The target is a DUF1801 domain-containing protein from Pseudomonadota.

Target sequence: MTAPGVDALLRSVADGKLRQDCYFLVKLMQNVVGEPARVCGDSVLGFGSRPGRAAGAEGDFRLGFAPRRNEITLYLGGGLEGLETIVARLGKYRAGKACLHLKGLDGINPTVLQQLLVEANARARAG

Starting minibinder sequence: QRRRRRRRRAARRLLRNLAFLRELIAFARNPEVRKNPRLRRMIRQQIRLTARFIRREARRLLRR

The predicted pose of the binder on its target:
């Protein structure tokens, strides 16, 4: 189930393949976190909340992603520290400072993606 | 009392994962998704993982 603002953001993704990857990722992240997606800032879909952060503040979510022009940027609320072994098995990605850039979900190992999200959520929740 | 809270949380996770499984199955049947073999494979793998988790959690709850 997708809130209207979330659906509007996903509908704005021009590339149909990337858009369907994003819909899948919303379903997966909602299941991992146990909370519905919400729009954070202009273009980020956030999931869950972190201790000590103001409600609705940018970066208050435990997991998030943003659809970009030809990629998806994953945001892990607790950063990448401690997740290196899992990330190394994820598949095709480009690492940023505290994020991962994926060219859609092609080339991504689904089992590892779930492991990564579960662990990242747990770490961000423990804060 | 702590055991009761753990069992309630586990039951909620189980119910959430059952709903998720139904959602994945429905999503896999979407015509746009069916045209994308790579995404279909990813969804099927997630279905298998979710079903395995459901079985494991159900067994744990029934053992008492």
């Amino acid at each position: 189930m997708t809130a209207p603002g979330v659906d509007a953001l996903l509908r704005s993704v021009a590339d149909g393949k990337l858009r369907q990857d994003c819909y899948f990722l919303v379903k997966l992240m909602q299941n991992v976190v146990g909370e519905p997606a919400r729009v954070c800032g202009d273009s980020v879909l956030g999931f869950g909340s972190r201790p000590g952060r103001a409600a609705g503040a940018e970066g208050d979510f435990r997991l998030g992603f943003a659809p970009r022009r030809n990629e998806i940027t994953l945001y892990l609320g607790g950063g990448l520290e401690g997740l290196e072994t899992i990330v190394a098995r994820l598949g095709k990605y480009r690492a940023g400072k505290a994020c991962l850039h994926l060219k859609g979900l092609d080339g991504i190992n689904p089992t590892v993606l779930q492991q990564l999200l579960v662990e990242a959520n747990a770490r961000a929740r423990a804060g | 009392q702590r055991r009761r809270r753990r069992r309630r949380r586990a039951a909620r996770r189980l119910l959430r994962n059952l709903a998720f499984l139904r959602e994945l199955i429905a999503f896999a049947r979407n015509p746009e998704v069916r045209k994308n073999p790579r995404l279909r494979r990813m969804i099927r793998q997630q279905i298998r993982l979710t079903a395995r988790f459901i079985r494991r959690e159900a067994r744990r709850l029934l053992r008492r």

All structures and binding outcomes here were computed, and none was checked by experiment.

The first mutant was F27I+L49Y. In the starting design, which served as the baseline, binder Phe27 lay against target Tyr23, Phe24 and Lys27, and binder Leu49 against target Thr111. The pair sharply lowered predicted affinity and was dropped. No reliable binding pose emerged, possibly because isoleucine could not cover the surface that the ring had, although either swap could have been responsible.

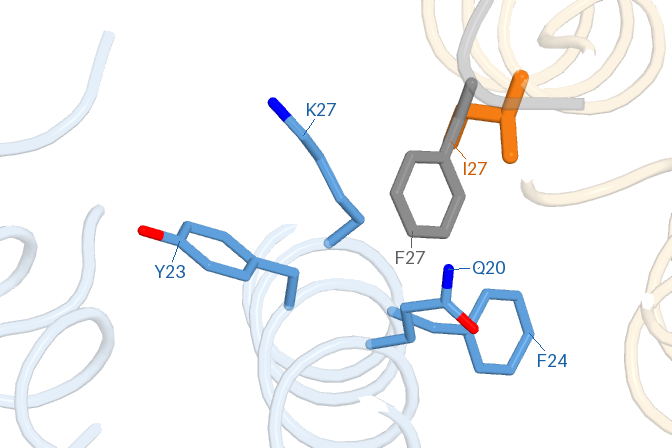
F27I beside target Tyr23, Phe24 and Lys27, with the old side chain gray, the new one orange and target residues blue. Here and below, any dashes link polar atoms that lie close in one sampled model; the discussion ignores those that don't recur across predictions.

M42A+I43L changed two helix 3 residues that met target Phe24, with binder Met42 also reaching target Leu105, Ile108 and Pro110. In terms of predicted binding, this was a large step backward. The binder could not be placed with confidence, and alanine had probably left that hydrophobic patch unfilled.

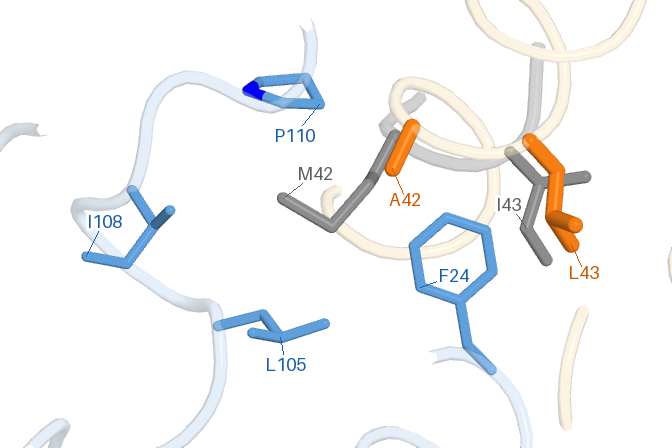
M42A+I43L with target Phe24, Leu105, Ile108 and Pro110.

R16K+F27L replaced the binder's Phe27 ring along with its Arg16, which hydrogen-bonded to the backbone of target Asn31 and touched target Gly34. As far as modelled binding went, it was highly detrimental. The pose was uncertain, but lysine's shorter reach and leucine's smaller surface may both have contributed.

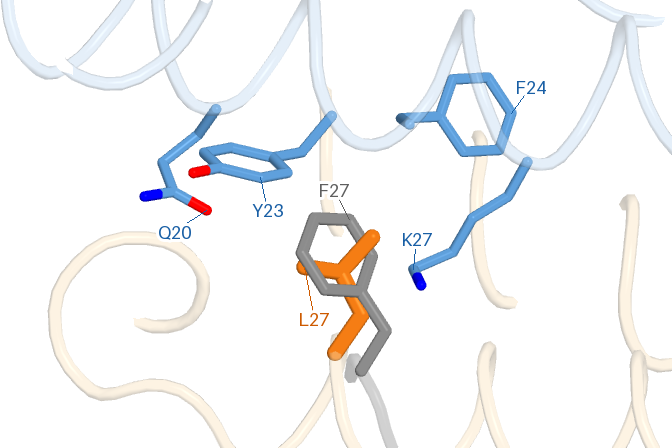
F27L with target Gln20, Tyr23, Phe24 and Lys27.

L18R+F27L paired the same ring swap with a change at binder Leu18, which had no lasting target contact. It lowered predicted affinity relative to the baseline. Binder Leu27 still met target Phe24 and Lys27 but missed Tyr23, and binder Glu32 lost target Gln20. Leucine seemed too small to span the aromatic site, though an indirect effect of L18R remained possible.

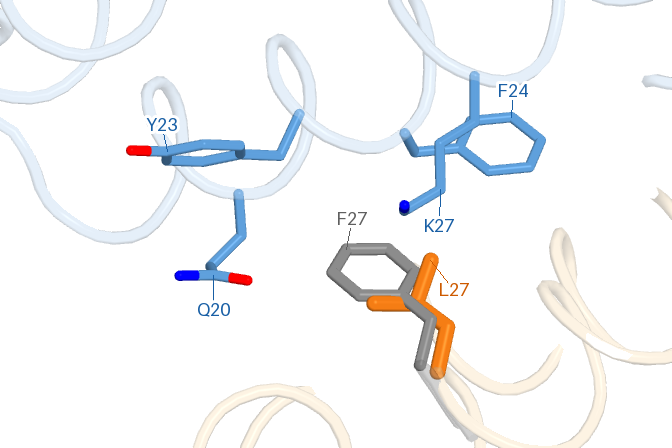
F27L near target Tyr23, Phe24 and Lys27.

F20L+L49I altered binder Phe20, which rested on target Lys27, Leu28 and Asn31, and the leucine beside target Thr111. For predicted binding, it was a major setback. No dependable complex was obtained even though both positions stayed hydrophobic, suggesting that size or shape mattered at one or both.

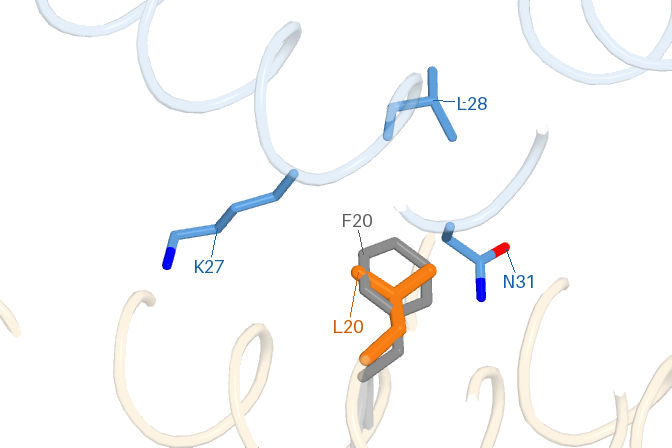
F20L with target Lys27, Leu28 and Asn31.

N17H+M42F changed binder Asn17, a hydrogen-bond partner of target Asn31, and the methionine on the hydrophobic patch. Its computed effect on binding was detrimental. Binder His17 only grazed target Asn31, while binder Phe42 kept the methionine's contacts and added target Leu113. The lost hydrogen bond may have outweighed the extra packing, or the rigid ring may have fitted less comfortably.

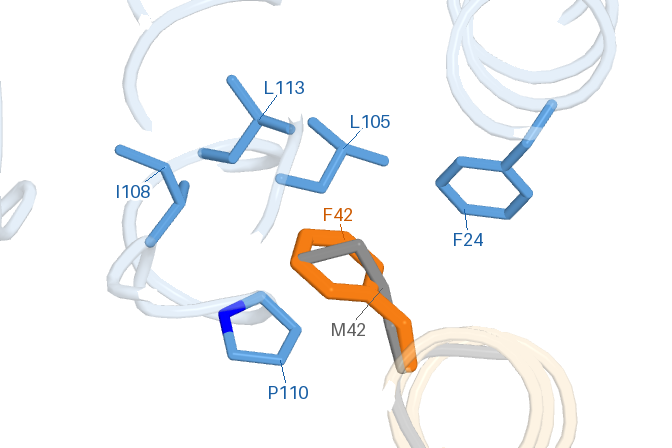
M42F among target Phe24, Leu105, Ile108, Pro110 and Leu113.

F20I+R38Q exchanged the binder's ring over target Leu28 and its Arg38, which formed a salt bridge with target Asp106. Predicted affinity fell far below the baseline, and the binding geometry was unresolved. Neutral glutamine cannot form a salt bridge, and branched isoleucine may have been a poor substitute for a flat ring.

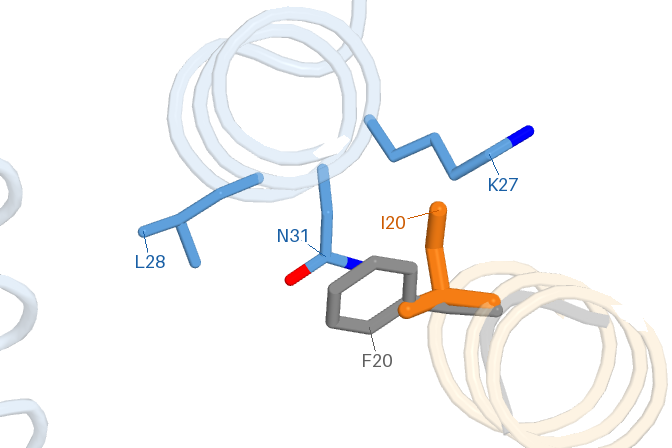
F20I, laid onto the baseline pose, with target Lys27, Leu28 and Asn31.

N17Y+F27L revisited the binder's hydrogen bond to target Asn31 and its ring against target Tyr23. In modelled binding, it was a long step back. Unlike L18R+F27L, it gave no trustworthy pose, hinting that bulky tyrosine in place of the small amide added a cost of its own.

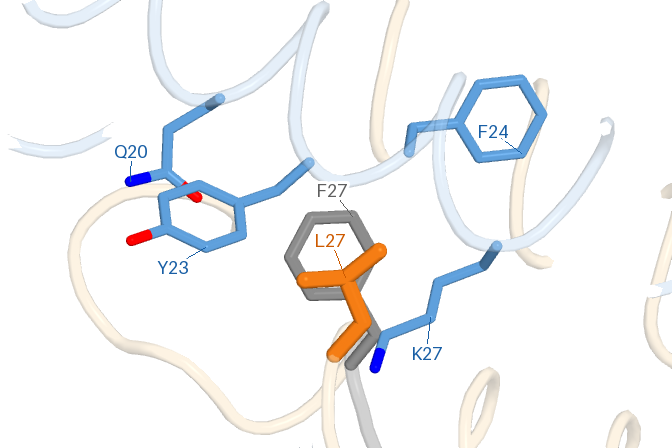
F27L alongside target Gln20, Tyr23, Phe24 and Lys27.

F20R+M42W put a charge where binder Phe20 covered target Leu28, and a large ring where binder Met42 met the hydrophobic patch. It was predicted to be severely detrimental to binding. With no convincing pose to inspect, a charge on nonpolar surface and crowding by tryptophan were both plausible causes.

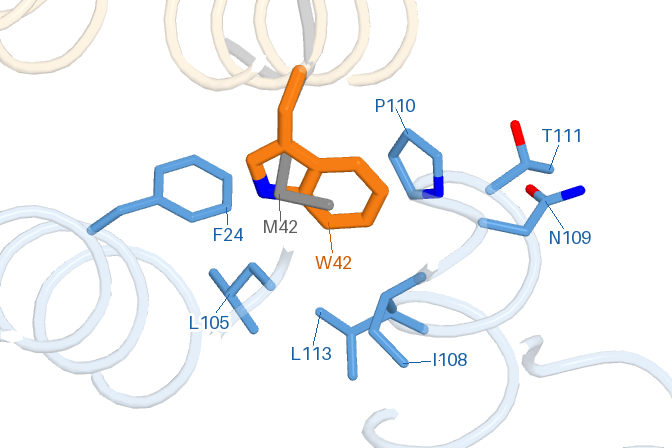
M42W, superimposed on the baseline pose, with target Phe24, Leu105, Ile108 and Pro110.

M42W+L49E combined that tryptophan with an acid in place of the binder leucine touching target Thr111. It greatly lowered expected affinity, so the starting design remained the baseline. Again the binder found no clear placement. Both tryptophan mutants were consistent with a size limit at binder position 42, though neither isolated it.

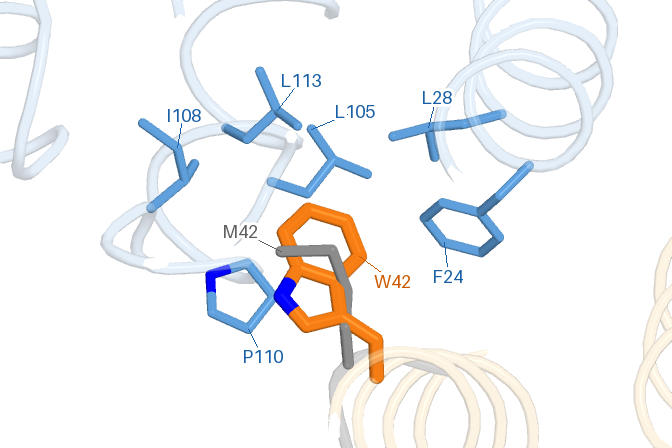
M42W with target Phe24, Leu28, Leu105, Ile108, Pro110 and Leu113.

R38Y+Q46F replaced the arginine paired with target Asp106, as well as binder Gln46, which touched target Phe24 and Leu28 and hydrogen-bonded to target Gln114. In terms of predicted binding, it was an improvement, and it became the baseline. Binder Tyr38 leaned on target Asp106 without the salt bridge, and binder Phe46 contacted target Phe24, Leu28, Pro110 and Gln114. Elsewhere, binder Arg16 gained packing against target Asn31, while binder Leu49 left target Thr111. A ring probably suited the largely nonpolar surroundings of position 46 better than an amide, but the gain belonged to the pair.

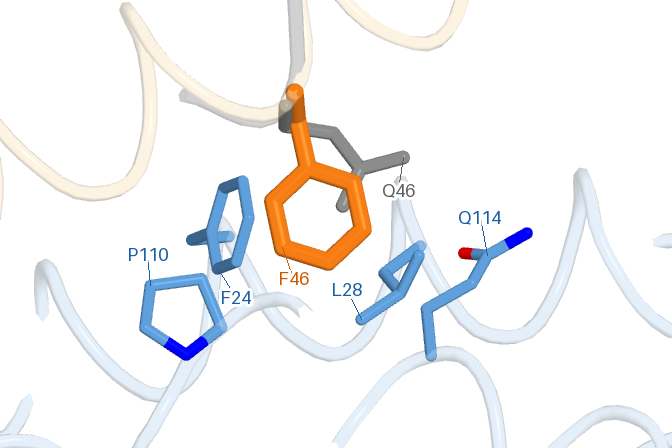
Q46F with target Phe24, Leu28, Pro110 and Gln114.

R16Y+Y38Q changed the binder arginine lying on target Asn31 and Gly34, and the new tyrosine on target Asp106. As far as predicted binding went, it was strongly detrimental and was discarded. Binder Tyr16 still touched target Asn31, but lost Gly34 and moved its hydrogen bond to the backbone of target Gln30. Binder Gln38 stayed on target Asp106. These modest shifts did not fully explain so large a drop.

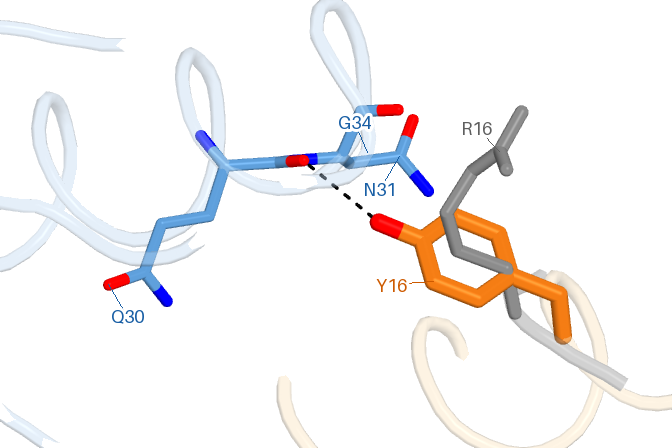
R16Y with target Gln30, Asn31 and Gly34.

R16A+F20S shortened two binder side chains that together contacted target Lys27, Leu28, Asn31 and Gly34. It steeply lowered computed affinity and was not kept. No credible pose remained, presumably because alanine and serine supplied neither the arginine's reach nor the ring's packing surface.

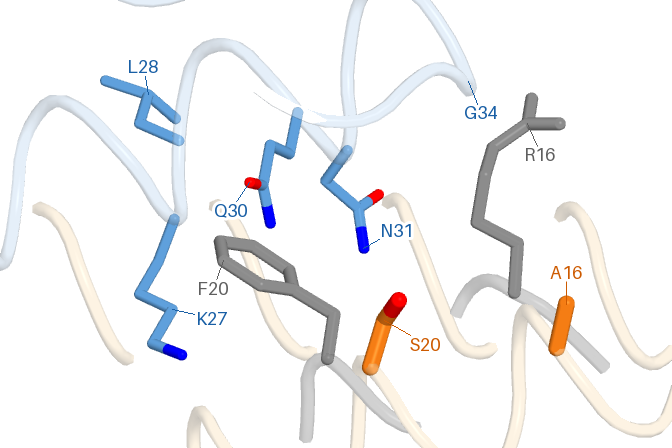
R16A+F20S with target Lys27, Leu28, Asn31 and Gly34.

N36I+L62A altered binder Asn36, a loop residue against target Lys17, and binder Leu62, which made no persistent contact. In predicted binding, it was a step forward, and both swaps joined the baseline. Binder Ile36 met target Gln20 as well as Lys17, and binder Tyr38 gained packing and a hydrogen bond with target Asp21. Isoleucine may have settled the loop against the carbon stems of those target side chains, although a contribution from L62A could not be excluded.

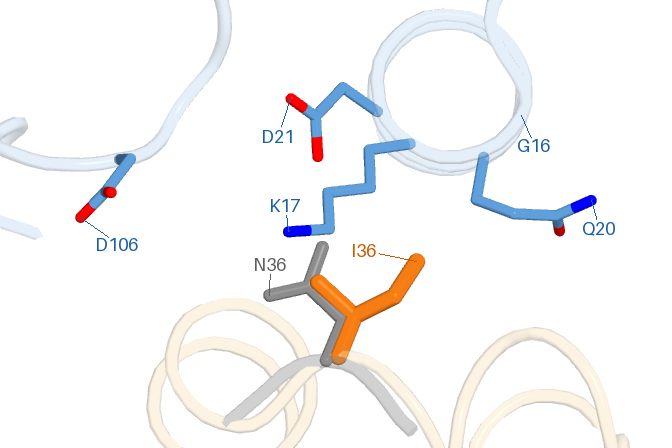
N36I with target Lys17, Gln20, Asp21 and Asp106.

N30S+R63A changed binder Asn30, which just brushed target Gln20, and binder Arg63, which had no regular target partner. For modelled binding it was neutral, and the baseline stood. Neither new residue held a target contact, and binder Arg16 lost its packing on target Asn31 at no evident cost. Both swapped positions appeared peripheral.

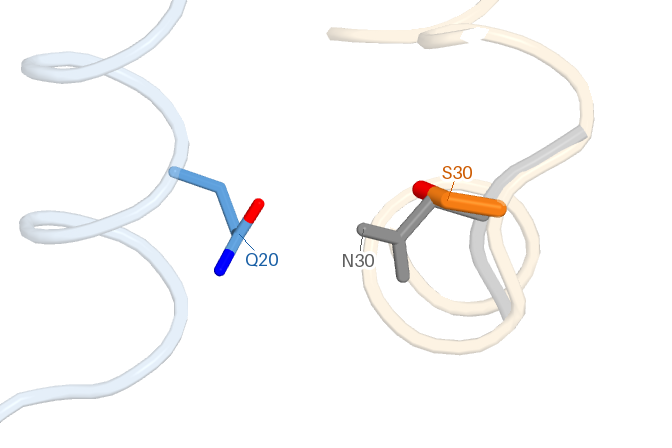
N30S with target Gln20.

R48E+F53A reversed the charge at binder Arg48, which lacked a stable target contact, and trimmed binder Phe53, which skimmed target Gln114. It kept predicted affinity about at baseline and was not adopted. Neither replacement engaged the target consistently, suggesting that these positions lay outside the working interface.

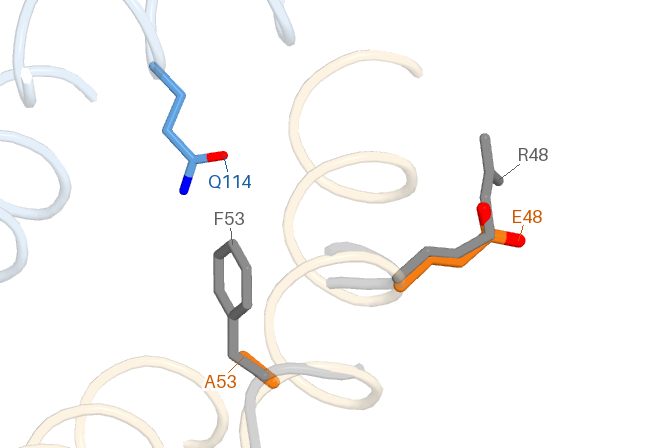
R48E+F53A with target Gln114.

The best design overall carried N36I+R38Y+Q46F+L62A. It had a confidently modelled interface and was predicted to bind far better than the start.

Final sequence: QRRRRRRRRAARRLLRNLAFLRELIAFARNPEVRKIPYLRRMIRQFIRLTARFIRREARRLARR

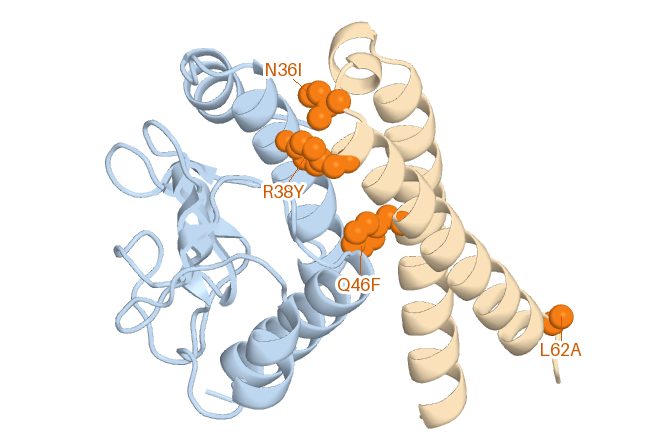
The final complex, with the target pale blue, the binder pale orange and the side chains changed by N36I+R38Y+Q46F+L62A as orange spheres.

The predictions favored hydrophobic cover around target Phe24, supplied by binder Leu24, Phe27, Leu39, Met42, Ile43 and Phe46, with binder Phe20 over neighboring target Leu28. On the binder, they preferred aromatic rings at 20, 27 and 46 and flexible methionine at 42. At one edge they favored binder Arg16 and Asn17 hydrogen-bonding to target Asn31. At the other they favored nonpolar binder Ile36 on target Lys17 and Gln20, and binder Tyr38 reaching target Asp21, Leu105 and Asp106, where a salt bridge was dispensable.

Mutants that removed the binder's rings at 20 or 27, shrank or enlarged its Met42, or replaced its Arg16 or Asn17 were all predicted to bind less well, whereas binder positions 30, 48, 53 and 63 tolerated the swaps tried. Because every swap came in a pair, each single-position preference remained an inference.